The target was a transglycosylase SLT domain-containing protein from an unclassified Mesorhizobium.

Target sequence: MHCAAAPERTRETFKAFATCQASLYGLEPVLAHAVMEIESRFDPAVRGADGEIGLMQVMPATARMLGFRGSPEELGEPATNIAFGVRYPAQEKCGTAASKTLRSG

Starting binder: EDRREMRKLAIVALVEVRKLDDEEIEEKAEEFADIRKKLGPEAFEEVFRVVRETVKEEKPDLVDDLERVYRRVVR

Predicted structure:
């Protein structure tokens, strides 16, 4: 199963894609929707002071750790940003031993 | 960095408030109180409002449990 992104750049299409992505990683869609509201207000152009990117304010280093290989510009694309933004909270919430080796600075 | 990571942790914690017994509600309220202290009361209220509204729309059965935890934090 994979998620298809609608071409429209609206709150509704971002929420729908995030719902699908959350399902892939076993997260509640509520989490992804709330993160986007708080971090970007559903504006994919938002950039954080520490280099956070996009709808879910994903750090490029975090995205790379999760398998992202594109440019920071590509990470700002809505579908890409949501996909990696959902992936990181899933890892944190799971709390598996393998994931617990990740250290914040 | 600290604030943004704390906001994301707050969202994770708030979403987990579902079908909790009384001990779990008390434990969760202590967790929320620590987050509120670190994040600040204004930022915490904004996060809680957004999560409550999202939970109400998507998982209405859990709103009461979420509210019970919240009331212990702010009393």
């Amino acid at each position: 199963m994979h998620c298809a992104a609608a071409p429209e750049r609206t709150r509704e299409t971002f929420k729908a894609f995030a719902t699908c992505q959350a399902s892939l990683y076993g997260l509640e869609p509520v989490l992804a929707h709330a993160v986007m509201e708080i971090e970007s207000r559903f504006d994919p152009a938002v950039r954080g002071a520490d280099g956070e990117i996009g709808l879910m304010q994903v750090m490029p280093a975090t995205a790379r750790m999760l398998g992202f290989r594109g440019s920071p510009e590509e990470l700002g694309e809505p579908a890409t940003n949501i996909a990696f933004g959902v992936r990181y909270p899933a890892q944190e919430k799971c709390g598996t031993a393998a994931s617990k080796t990740l250290r914040s600075g | 960095e600290d604030r943004r990571e704390m906001r994301k942790l707050a969202i994770v914690a708030l979403v987990e408030v579902r079908k909790l017994d009384d001990e779990e509600i008390e434990e969760k309220a202590e967790e929320f109180a620590d987050i509120r202290k670190k994040l600040g009361p204004e930022a915490f209220e904004e996060v809680f409002r957004v999560v409550r509204e999202t939970v109400k729309e998507e998982k209405p059965d859990l709103v009461d449990d979420l509210e019970r935890v919240y009331r212990r934090v702010v009393r």

All structures and binding effects described here were predicted by computation, and none was measured.

In the model, I11→F with V55→Y appeared to leave the binder far worse at binding than its parent, the starting design. The binder's I11 had nestled among the target's L31, A34, V35 and I38, while V55 only grazed target V30. The mutant could not be placed reliably, so crowding by either new ring was only a guess.

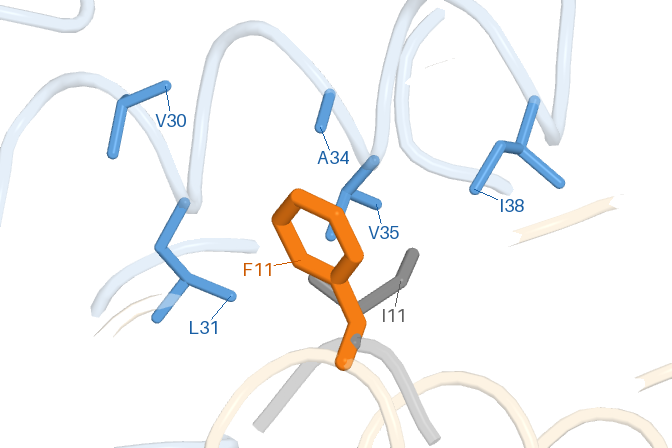
I11→F near target L31, A34, V35 and I38, with the old side chain gray, the new one orange and target residues blue. Here and below, any dashes link polar atoms that lie close in one sampled model; the discussion ignores those that don't recur across predictions.

When K8→L and V12→A went into the binder, predicted affinity rose. K8 had lain against target E39 and hydrogen-bonded to the backbone of M56 and Q57, whereas leucine met the target's Y88 and P89. Position 12 gave up target K93 and just brushed L31. The new nonpolar contacts may have outweighed the lost polar ones, including binder R4's salt bridge to target E39. This mutant became the parent.

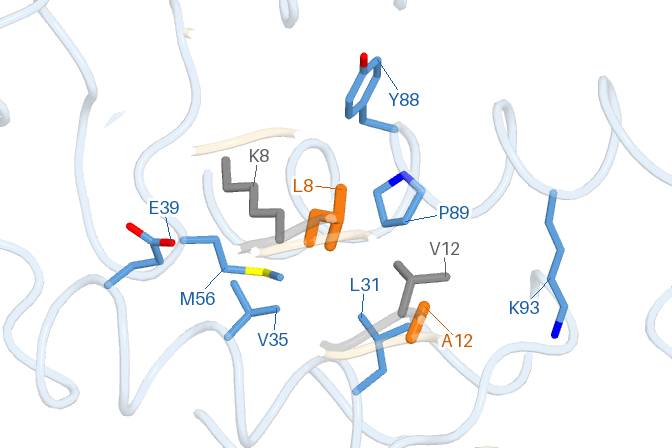
K8→L and V12→A near target L31, E39, Y88, P89 and K93.

V50→A with E58→L seemed to diminish predicted affinity. Alanine kept target E37 and I38 but no longer reached A34. Leucine lost glutamate's salt bridge to target K15 and hydrogen bond to H33, resting instead against P29, V30 and H33. Either replacement could have been responsible, and the parent stayed.

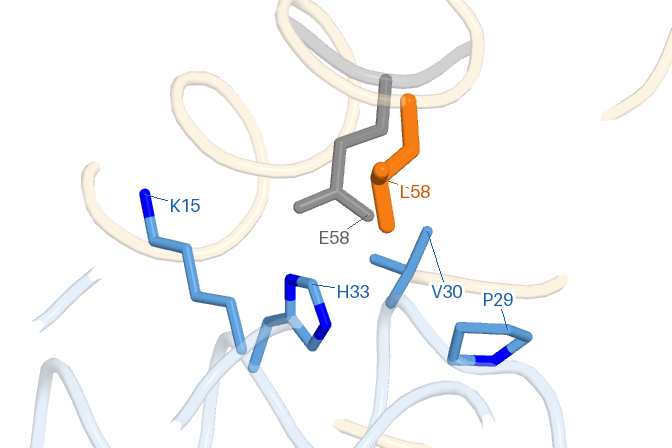
E58→L beside target K15, P29, V30 and H33.

E58→Q alone left the modelled binder worse at binding. Glutamine kept the hydrogen bond to target H33 but, being neutral, lost the salt bridge to K15. The binder also moved, parting its L8 from target Y88. Giving up the charge without gaining nonpolar contact was probably a poor trade.

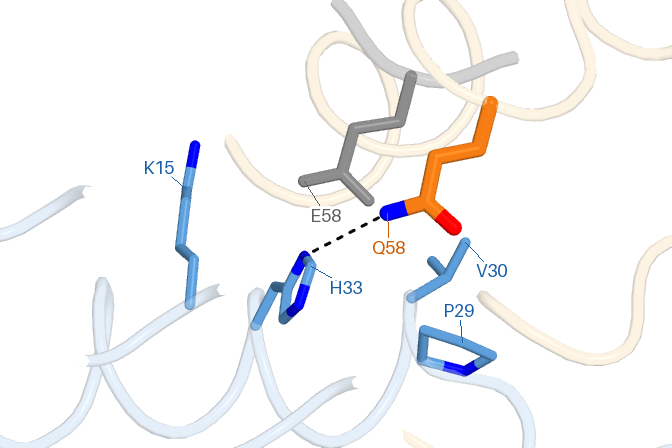
E58→Q with target K15, P29, V30 and H33.

With V55→A, computed affinity rose, and this mutant became the parent. Both side chains in the third helix only skimmed target V30, so direct contact explained little. The binder's R4 gained contact with target E52, and its V15 with target E28, suggesting that the smaller residue let the helices settle differently.

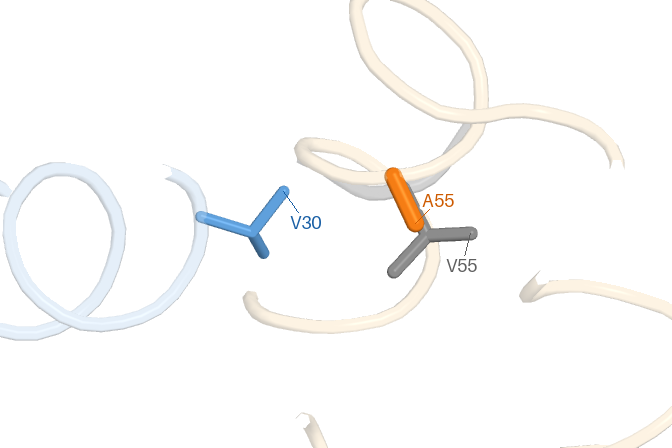
V55→A next to target V30.

A12→V with V47→L seemed to diminish predicted affinity sharply. The binder's A12 had grazed target L31, and its V47 had leaned on target I38. Both replacements added bulk, but no dependable complex emerged to show whether that mattered.

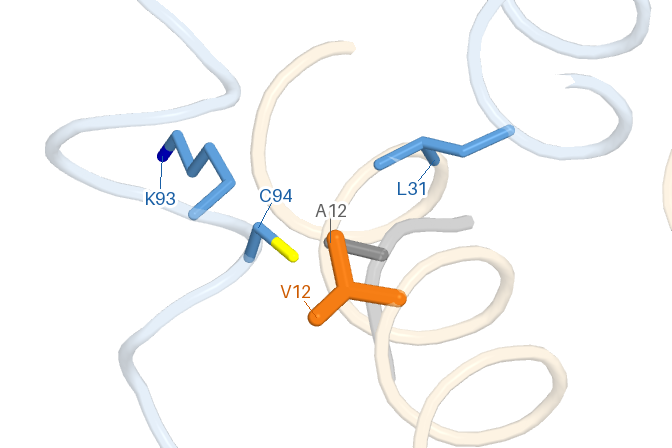
A12→V near target L31, K93 and C94.

In the model, R7→K with E58→Q appeared to make binding far worse. Lysine preserved arginine's salt bridge to target E39 and added contact with I38. Glutamine, however, fell nearly out of reach of target K15, V30 and H33, and binder I11 lost target A34. This agreed with the earlier cost of E58→Q, though lysine may have contributed.

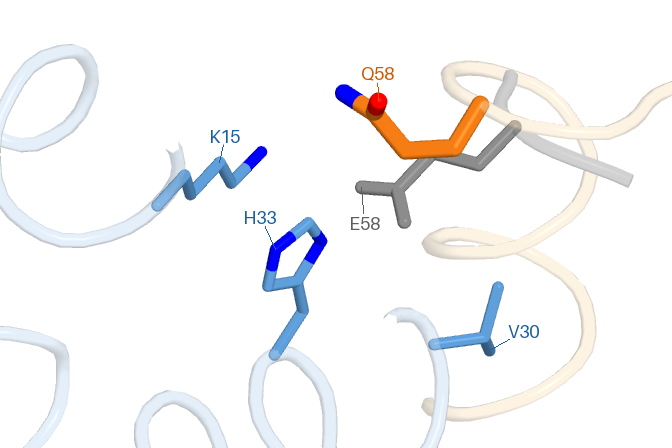
E58→Q facing target K15, V30 and H33.

When L8→W and I11→F went in together, predicted affinity fell steeply. Tryptophan left target Y88 for L31, V35, M56 and P89. Phenylalanine kept isoleucine's partners, but binder V47 lost target I38. Two large rings on the first helix may have overfilled the space, despite touching more of the target.

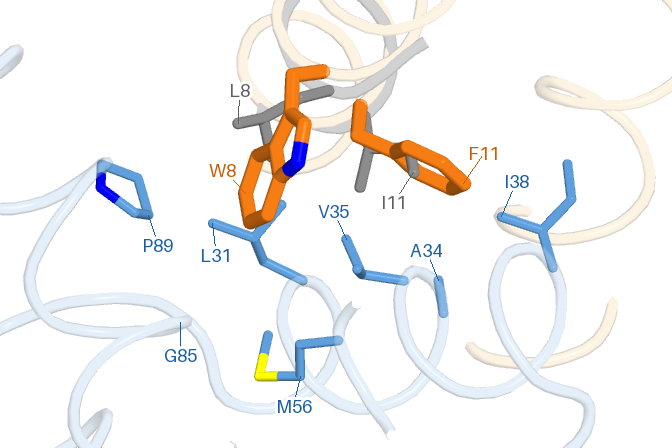
L8→W and I11→F among target L31, A34, V35, I38, M56 and P89.

D2→S with E58→L seemed to enhance predicted affinity, and both were carried forward. Position 2 had no lasting target contact either way. Leucine again traded polar bonds for the target's P29, V30 and H33, and binder T54 gained contact with H33. Unlike glutamine, it offered a nonpolar surface in return for the lost charge. Still, it had been in a weaker mutant with V50→A, so the context or the serine also mattered.

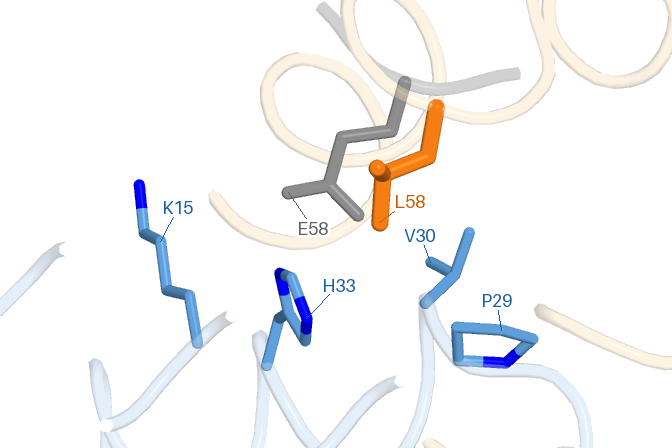
E58→L against target K15, P29, V30 and H33.

E1→M with V50→A left the modelled binder far worse at binding. Neither residue at position 1 engaged the target steadily. Shortening V50 removed contact with target A34 and E37, leaving I38, but that loss could not be separated from the change at the binder's tip.

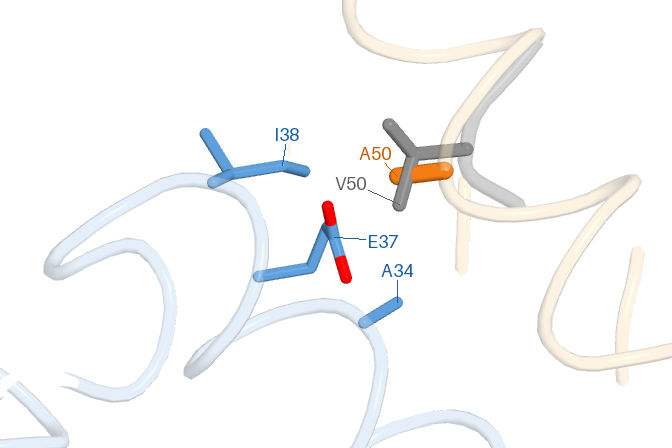
V50→A near target A34, E37 and I38.

With F32→I and T54→A, computed affinity roughly held, and the parent was retained. Position 32, on the second helix, made no regular target contact. Alanine loosened threonine's hold on target V30 and H33, while binder L62 picked up V30, perhaps compensating.

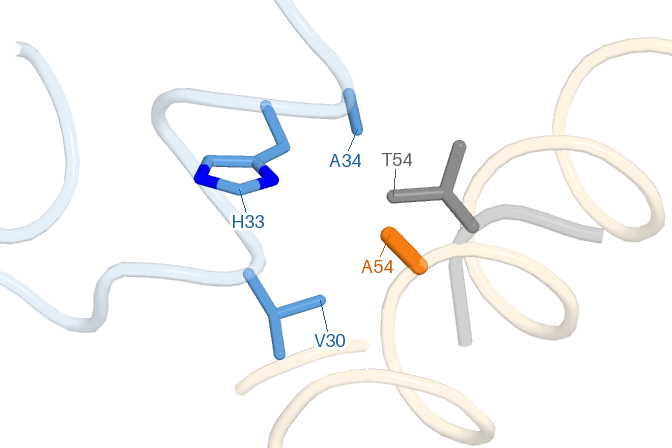
T54→A beside target V30, H33 and A34.

I11→T with L58→E seemed to diminish predicted affinity greatly. Glutamate restored the bonds to target K15 and H33. The smaller, polar threonine, however, withdrew from the target's hydrophobic patch, keeping only a faint touch on L31, and the binder shifted. Since earlier parents had tolerated E58, losing I11 was the likelier main cause.

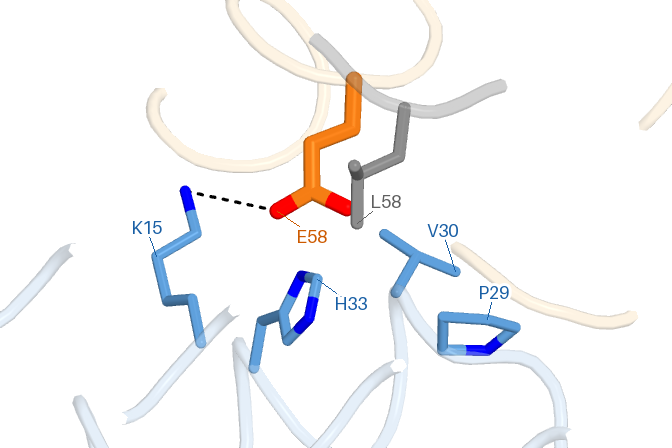
L58→E with target K15, P29, V30 and H33.

In the model, E16→W with L58→N appeared to leave binding far worse. The binder's E16 had formed a salt bridge with target K93, and its L58 had covered target P29, V30 and H33. Tryptophan lacked the charge and asparagine the nonpolar surface, but the mutant's position was too uncertain to show what happened.

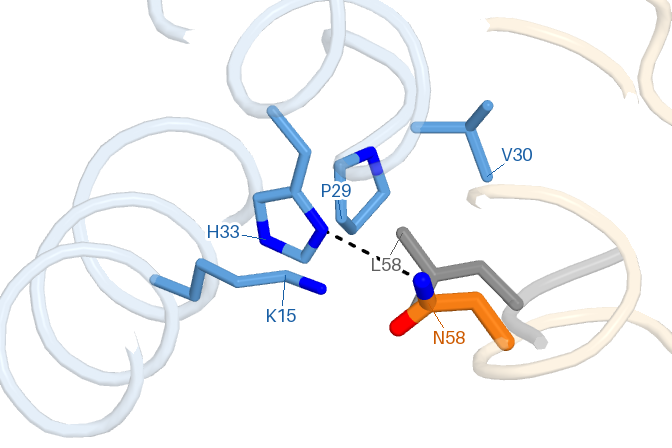
L58→N near target K15, P29, V30 and H33.

When A12→F and T54→Y were introduced, predicted affinity dropped a long way. Phenylalanine reached target L31, Y88 and P89, while tyrosine spread from V30 and H33 to K15, A34 and E37, hydrogen-bonding to E37. Yet binder E57 lost its salt bridge to target K15, and binder E53 approached the similarly charged target E37. These electrostatic costs may have outweighed the added contact.

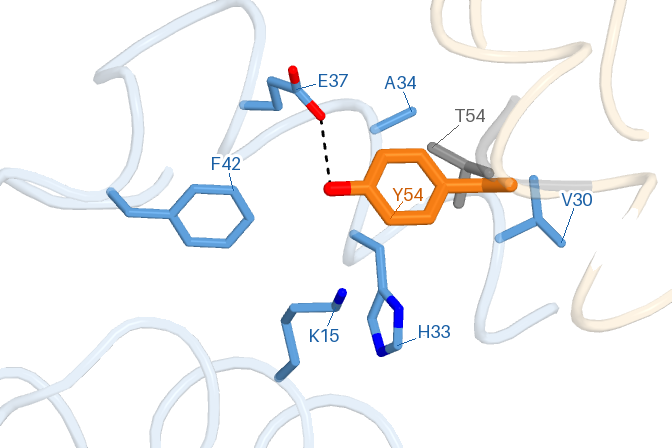
T54→Y among target K15, V30, H33, A34 and E37.

I11→F with V15→M seemed to diminish predicted affinity severely. The binder's I11 and V15 had together covered target L31 and its neighbors, and the mutant yielded no trustworthy arrangement. Every mutant carrying F11 had fared far worse, suggesting a poor fit, although it was never tested alone.

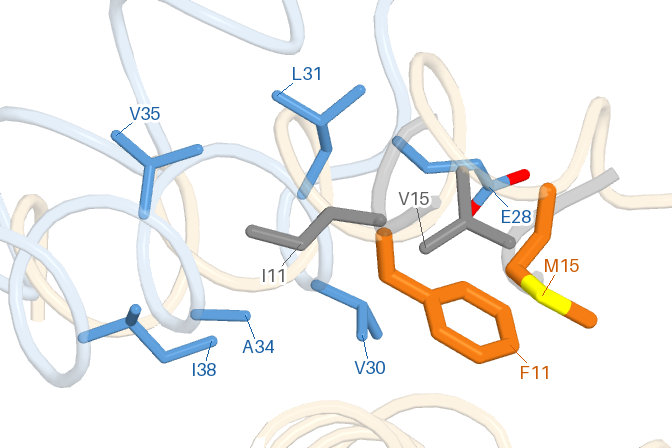
I11→F and V15→M, laid onto the parent's pose, near target E28, V30, L31, A34, V35 and I38.

F32→I with V50→A left the modelled binder better at binding, and both were kept. Position 32 still had no steady target partner, and A50 again retained only target I38. The contacts did not explain the gain. An effect on the binder's own packing was possible, but neither replacement had improved a parent in its earlier pairings.

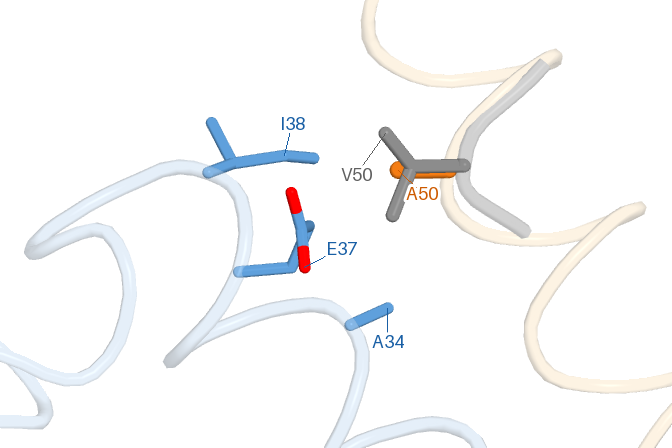
V50→A alongside target A34, E37 and I38.

With L9→W and A55→Y, computed affinity fell heavily. Neither residue at position 9 held on to the target. Tyrosine pressed against target V30, but the binder moved, its R4 losing the salt bridge to target E52 and its K59 losing close contact with target E28. Bulk at 55 may have displaced it, consistent with the gain from alanine there.

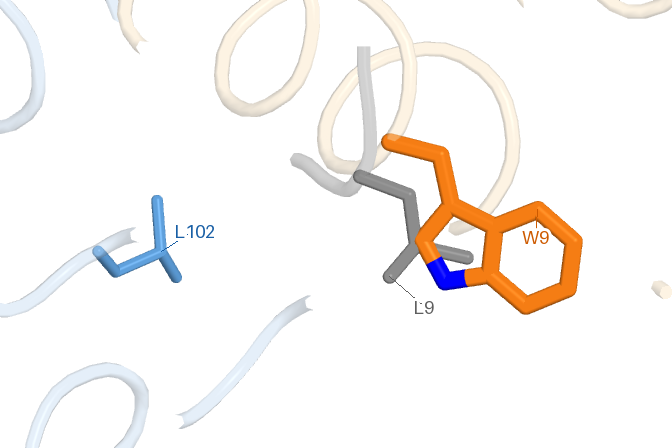
L9→W near target L102.

The best design combined D2→S, K8→L, V12→A, F32→I, V50→A, V55→A and E58→L. It had a confidently modelled interface and was predicted to bind far better than the start.

Final binder: ESRREMRLLAIAALVEVRKLDDEEIEEKAEEIADIRKKLGPEAFEEVFRAVRETAKELKPDLVDDLERVYRRVVR

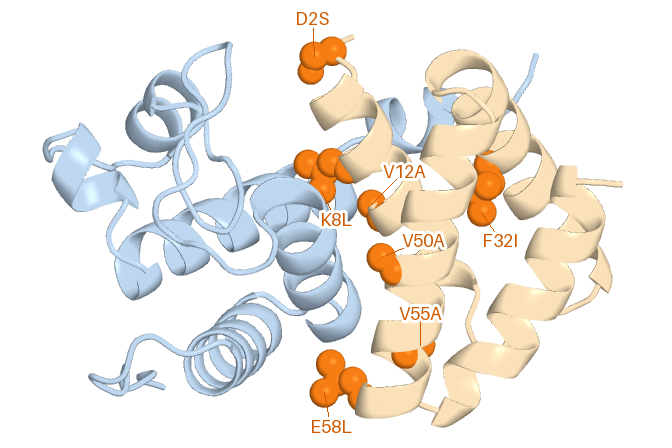
The final complex, with the target pale blue, the binder pale orange and side chains differing from the start as orange spheres.

The predictions favored modestly sized nonpolar side chains on the binder's first and third helices. At the center, binder I11 filled the patch of target L31, A34, V35 and I38. Around it, L8 met target Y88, V15 met target V30 and L31, V47 and A50 met target I38, and T54 and L58 covered target V30 and H33. Charged residues ringed this core, with the binder's R4, R7, E57 and K59 pairing with the target's E52, E39, K15 and E28, respectively.

The predictions also favored alanine at 55 and, less certainly, at 12, while the value of A50 and L58 depended on accompanying replacements. They argued against threonine at 11, neutral amides at 58, and aromatic rings at 8, 11, 12, 54 or 55, though most of that evidence came from paired replacements. A snug fit that preserved the surrounding salt bridges appeared to matter more than reaching additional target residues.